A helical minibinder against a Kalanchoe S-protein homolog

The target, an S-protein homolog from Kalanchoe fedtschenkoi: MRSLLLIALVCTWVLNGDAETNEDLQWAKTHVRLFNKSERGVSMVEQCWSSDDDLGPHTVGFGQYYEFTFRPNWWGTTKFMCKVMFNNDGVWKYFLAYKYWRDSPVCAAKRQCDWDVNETQACRFDGQVCIKYT

The starting binder, 71 residues long: LLDNLDSDDSSDASDLDDMAEMLSDYLRRRAANAGSNGGSAFGNAAAQADQADEQNDRAFLKALDRYRQRQ

Predicted structure:
């Protein structure tokens, strides 16, 4: 008579345990936005890449943004590096726009990492991470 | 805030390692694409920016590599 409890536990676990679908495809997606917050109100060219992808150059007007999305890999090791150039001056600035260890505590909850990018630094919208270009 | 956060070494050393690795991979992919010279007709202004971009990228990578070797 106690055997039925064990079988029910196993069946319940099997029915509920395998929720692999939407979370891997949709809820795991992360959005990154780079907002042009130029101190001079000029345009920004940005180019981002990961170890697997090159997203190519995009021109972002003052006050506008570029957005990309990705699914973090299963180990959470996906990283994106970006470079930005303001006013076509030929000078690129570099920063890591996404790194799981740094960004996921804030960005994973919303699946959104947004950056205010200007000529001297990129600051994540929560204001807790700012990266000065070097 | 009295500390040396103003130093030229930005965030974490691991971030610099990641940037050097990712930039190196990026430049390798661009070099592979440069082997197809006929395919760069689109975006003539982007093509000129690509040459200046490559020089900036390589200079930055060299600086990162020197820093990392001193670790």
């Amino acid at each position: 008579m106690r055997s039925l409890l064990l079988i029910a536990l196993v069946c319940t676990w099997v029915l509920n345990g395998d929720a692999e679908t939407n979370e891997d495809l949709q809820w795991a997606k992360t959005h990154v936005r780079l907002f042009n917050k130029s101190e001079r109100g000029v345009s920004m060219v940005e180019q981002c890449w990961s170890s697997d992808d090159d997203l190519g150059p995009h021109t972002v007007g003052f006050g506008q943004y570029y957005e990309f999305t990705f699914r973090p890999n299963w180990w959470g090791t996906t990283k994106f590096m970006c470079k930005v150039m303001f006013n076509n001056d030929g000078v690129w600035k570099y920063f890591l726009a996404y790194k799981y260890w740094r960004d996921s505590p804030v960005c994973a909850a919303k699946r959104q990492c947004d950056w205010d990018v200007n000529e001297t630094q990129a600051c994540r919208f929560d204001g807790q991470v700012c990266i000065k270009y070097t | 805030l009295l500390d040396n956060l103003d130093s030229d070494d930005s965030s974490d050393a691991s971030d610099l390692d990641d940037m050097a690795e990712m930039l190196s991979d990026y430049l390798r992919r661009r070099a592979a694409n440069a082997g197809s010279n006929g395919g760069s007709a689109f975006g003539n202004a982007a093509a000129q920016a690509d040459q200046a971009d490559e020089q900036n990228d390589r200079a930055f990578l060299k600086a990162l590599d020197r820093y990392r070797q001193r670790q």

The site lay mostly on the target's strands, where W49, M81, Y94 and L96 formed a hydrophobic patch bordered by K79, K83 and K99. The binder's first helix laid M19, M22, L23 and Y26 across it, with D15 and D18 pairing with target K99. Its second helix met target K83, W92 and Y94, and its N-terminal loop lay near the target's C-terminus. All structures and effects on binding described here were computed, and none was measured at the bench.

The first variant, S10G/D53E, ranked far lower than the start. Binder S10 had only grazed target K132 and T134, while binder D53 had hydrogen-bonded to and packed against target W92. The variant could not be placed reliably, so neither change could be singled out.

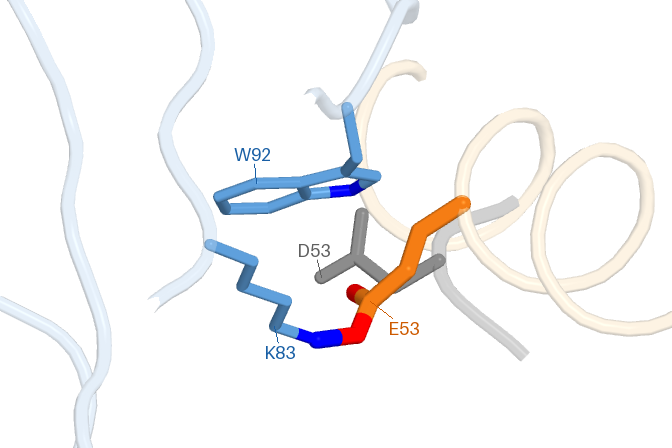
Binder D53E near target K83 and W92, with the old side chain gray, the new one orange and target residues blue. Each close-up shows one of several predicted models, with close polar atoms joined by dashes; only those that persist from model to model count as bonds in the text.

D53N alone scored about level with the start. The asparagine gave up target W92 and hydrogen-bonded to target Q47 instead, suggesting that neither the charge nor the tryptophan contact was essential here. The start remained the incumbent.

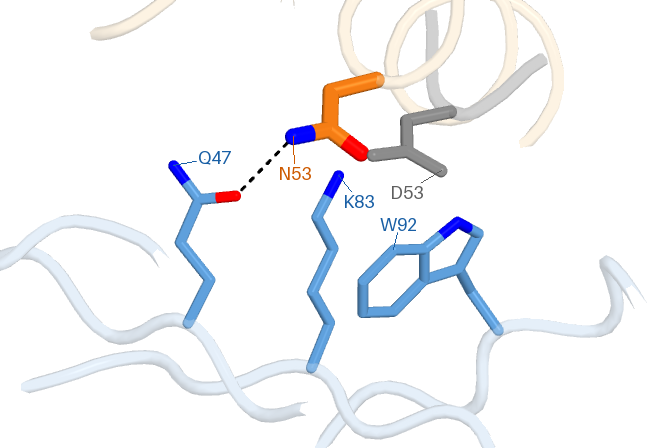
Binder D53N with target Q47, K83 and W92.

S10G/Y26F/N56Q/F60Y was expected to help and became the incumbent. Binder F26 lost the tyrosine's hydrogen bond to target Q47 but packed against target Q47, W49 and D54, so the ring seemed to matter more than the hydroxyl. The longer Q56 hydrogen-bonded to the backbone of target W92 as well as G90. Binder Y60 still rested on target Y94, and G10 brushed target residues 129 to 131. The credit belonged to the four changes jointly.

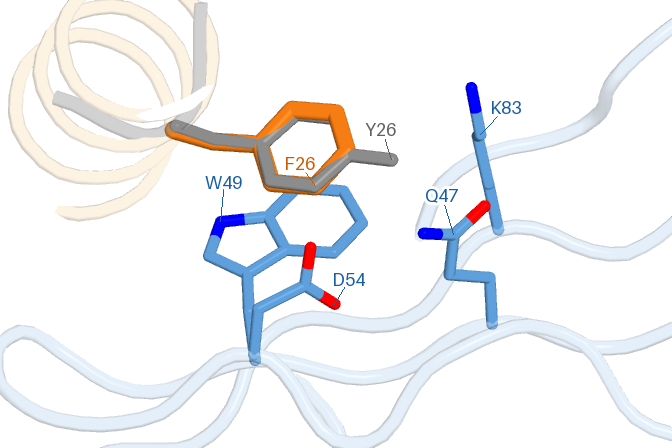
Binder Y26F among target Q47, W49, D54 and K83.

N4K ranked lower than the incumbent and was dropped. Where the asparagine had hardly reached target K132, the lysine hydrogen-bonded to its backbone and packed on target T134. Binder L1 and L23 also picked up target Y94, but binder F26 lost target D54 and binder D53 lost target W92. The gains may have come at the expense of the helices' seating.

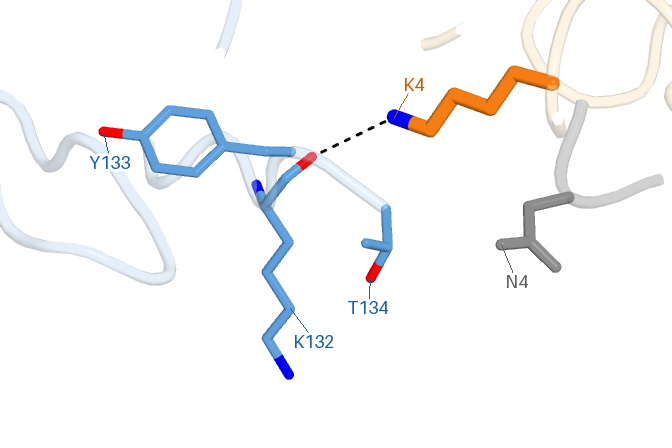
Binder N4K near target K132, Y133 and T134, with the old binder laid onto the new pose.

L1V/L23F scored far below the incumbent, with no dependable binding mode. Binder L1 had made no lasting contact, whereas L23 had sat against target W49 and M81. A rigid ring in that central spot was the likelier culprit, though it was not tested alone.

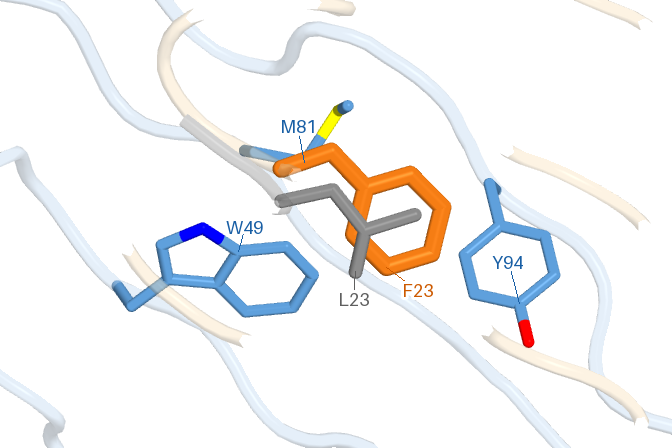
Binder L23F beside target W49, M81 and Y94.

D6P made no appreciable difference to the ranking and was not kept. Neither aspartate nor proline held a steady target contact from this loop position.

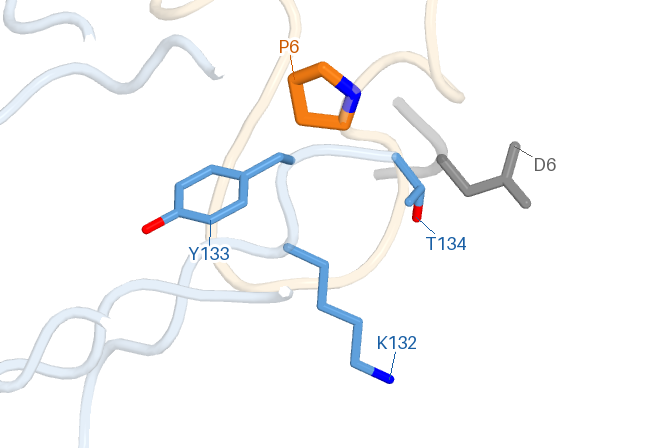
Binder D6P and target K132, Y133 and T134, with the old binder laid onto the new pose.

D9E/D15E/M22W/Y60E was expected to hurt badly, and no convincing complex emerged. Binder M22 had fitted among target W49, S50, K79, F80 and M81, a space that might suit flexible methionine better than tryptophan. The variant also removed the ring facing target Y94 and lengthened both the acid paired with target K99 and R102 and a peripheral one in the loop.

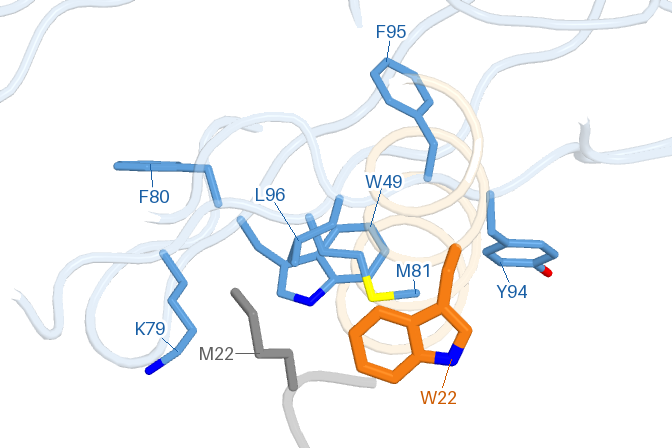
Binder M22W among target W49, K79, F80, M81 and Y94 to L96, laid onto the earlier design's pose.

M19V/L23S/R29F/D57E also ranked far lower, leaving the placement uncertain. It shrank two binder side chains that had covered target M81 and removed the arginine that bonded to the backbone of target S50 and S51. It also lengthened binder D57, which had linked target K83 and Y94. Any of these might have loosened the fit.

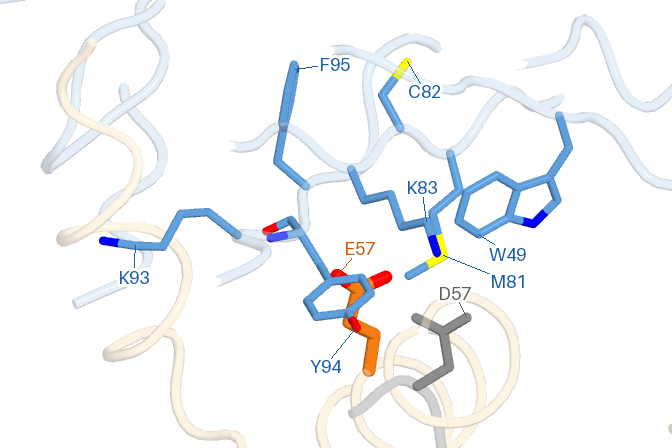
Binder D57E near target M81, K83 and Y94, laid onto the earlier design's pose.

D9S/Q48E/D53E/Q56T scored on a par with the incumbent, which stayed. Binder E53 still packed on target W92 and added a salt bridge to target K83, while T56 traded the glutamine's backbone hydrogen bonds for packing on target W92. These effects may have cancelled. Binder S9 only skimmed the target, and position 48 remained out of contact. Glutamate at 53 was evidently tolerable here, despite the first variant.

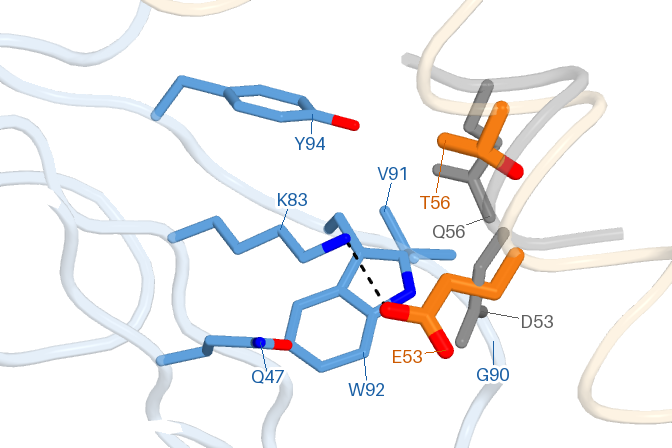
Binder Q56T and D53E near target K83, G90, W92 and Y94.

D9S/S11I ranked higher and took over as incumbent. Both positions had been only loosely in touch with the target's last strand. Now binder S9 made a backbone-to-backbone hydrogen bond with target K132, and I11 packed on target I131, although binder M19 lost target F95. Isoleucine is hydrophobic and favors an extended backbone, so it plausibly helped the loop lie along that strand.

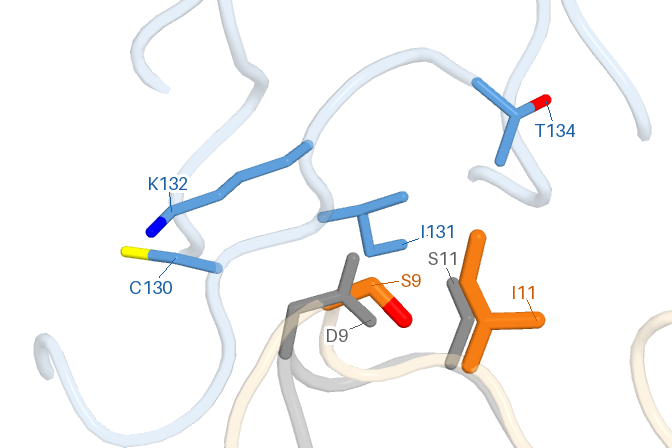
Binder D9S and S11I alongside target C130, I131, K132 and T134.

With L23F/F26M, the design fell far below the new incumbent. Binder F23 kept target W49 and M81 and added Y94, but its neighbor M19 lost target Y94 and L96. Binder M26 retained only target W49 of the ring's former partners. The larger residue at 23 may have displaced M19, while methionine covered less surface at 26.

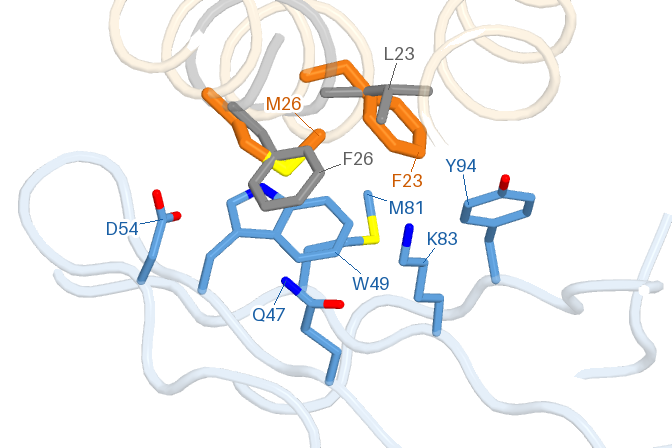
Binder L23F and F26M near target Q47, W49, D54, M81 and Y94.

S9G/D15P/D18E/F26W was expected to hurt severely and gave no trustworthy pose. Proline removed binder D15's salt bridge to target K99 and probably distorted the first helix. The other changes loosened the loop at its bond to target K132, lengthened the second acid facing target K99, and enlarged the ring against target W49, so the cause stayed unresolved.

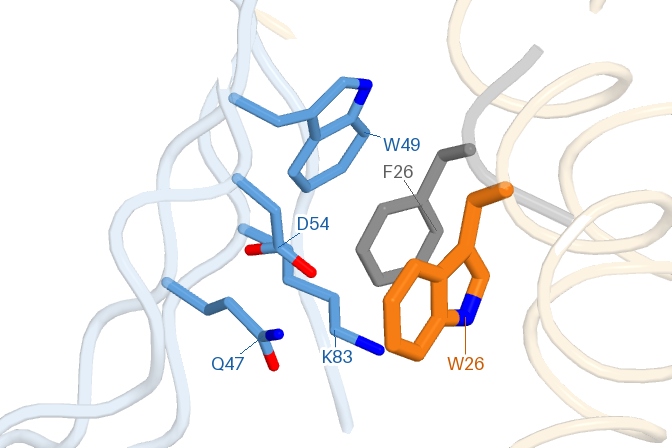
Binder F26W near target Q47, W49, D54 and K83, laid onto the earlier design's pose.

D18Q scored below the incumbent. The glutamine still packed against target K79 and also touched K99, but the aspartate's salt bridge to target K99 was gone. As a lone change, it was good evidence that negative charge suited this spot between two lysines.

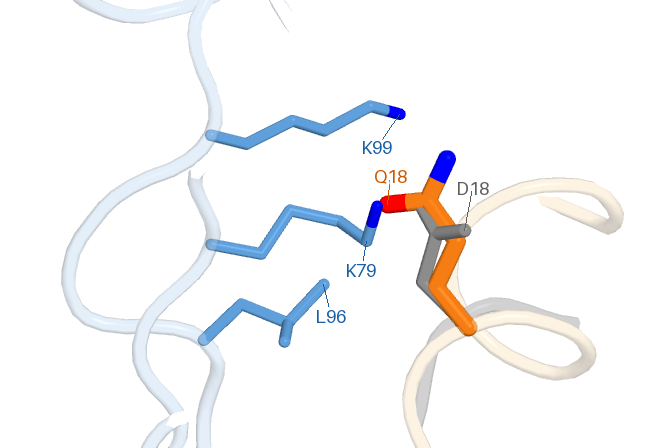
Binder D18Q with target K79, L96 and K99.

F26W/Y60P ranked much lower, without a credible docking position. Binder Y60 had packed on target Y94 and, in this incumbent, hydrogen-bonded to target T134. Proline removed that ring and likely disrupted the second helix, which obscured whether tryptophan could replace F26 against target W49.

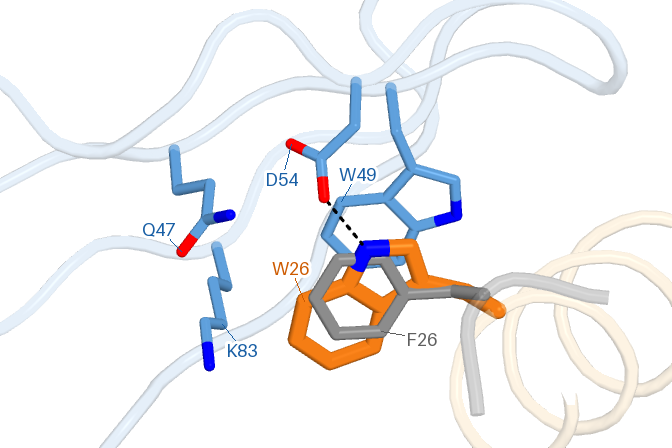
Binder F26W with target Q47, W49, D54 and K83.

D6P, tried again on the current incumbent, ranked higher and was kept. The proline still made no steady contact. Elsewhere, binder D8 gained a salt bridge to target K132, M19 regained target F95, and Y67 packed on target T134. Perhaps stiffening the loop paid off only once S9 and I11 had anchored it.

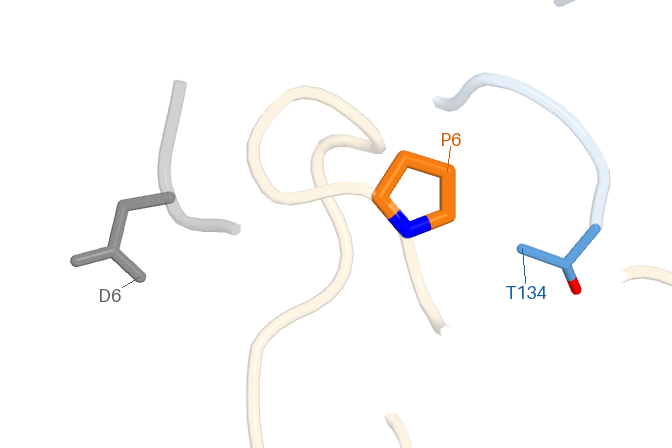
Binder D6P and target T134, with the old binder laid onto the new pose.

L1N/D15R scored far below that design, and the pose shifted. Binder D15 had packed on target L96 and paired with K99, whereas the arginine found no stable partner, probably repelled by the lysine. Binder position 1 lost its faint touch on target T134, and L5, D8 and S9 lost their hold on target T134 and K132.

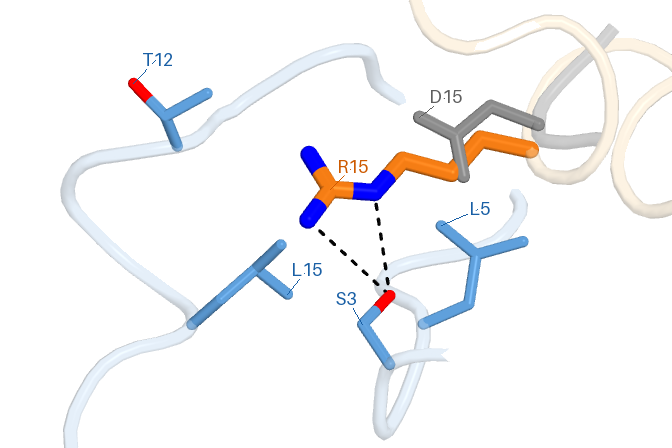
Binder D15R with target S3, L5, T12 and L15, the old binder laid onto the new pose.

L2D/I11A/S14H/D57N was expected to hurt greatly. Binder position 2 lost target T134, A11 scarcely reached target I131, and H14 lost the serine's hydrogen bond to target K99. Binder N57 hydrogen-bonded to target K83 and Y94 but could not form the salt bridge. The loop's L5 and S9 contacts also went. A new pairing of binder D15 with target R102, and relief of the like-charge approach between binder R30 and target K83, apparently did not compensate.

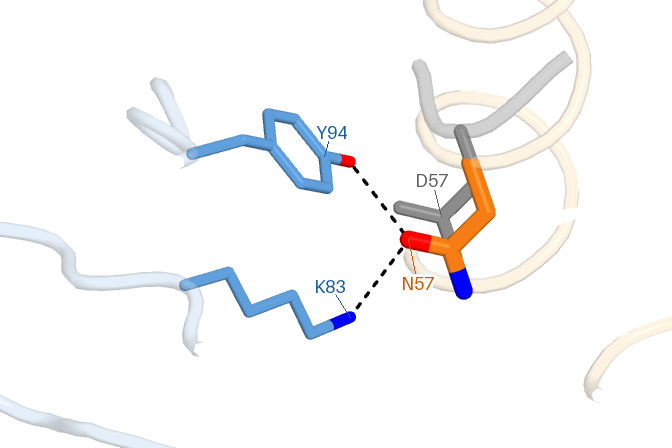
Binder D57N with target K83 and Y94.

The best design overall carried D6P/D9S/S10G/S11I/Y26F/N56Q/F60Y and ranked far higher than the start, with a confidently predicted interface.

Its sequence: LLDNLPSDSGIDASDLDDMAEMLSDFLRRRAANAGSNGGSAFGNAAAQADQADEQQDRAYLKALDRYRQRQ

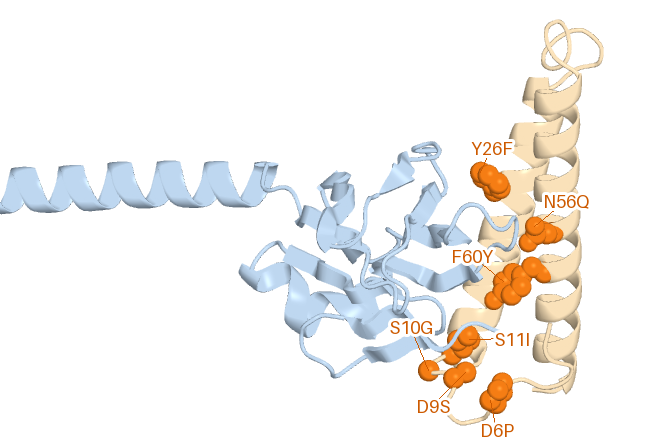
The final complex, with the target pale blue, the binder pale orange and side chains that differ from the start as orange spheres.

For this target, the predictions favored hydrophobic binder residues M19, M22, L23 and F26 over target W49, M81 and Y94 to L96, with an aromatic at binder 60 against target Y94. Around them, they favored aspartates at binder 15, 18 and 57 facing target K79, K99 and K83, with the clearest evidence at 18. Binder R29 and Q56 supplied hydrogen bonds to the target backbone, while binder 53 accepted several polar side chains. The preferred loop had proline at 6, a backbone bond from S9 to target K132, and isoleucine at 11 against target I131.

The predictions argued against neutralizing binder 18 or placing lysine at 4. Less certainly, since these changes came with others, they disfavored arginine at 15, larger rings at 22, 23 or 26, smaller side chains in the hydrophobic core, and proline within either helix.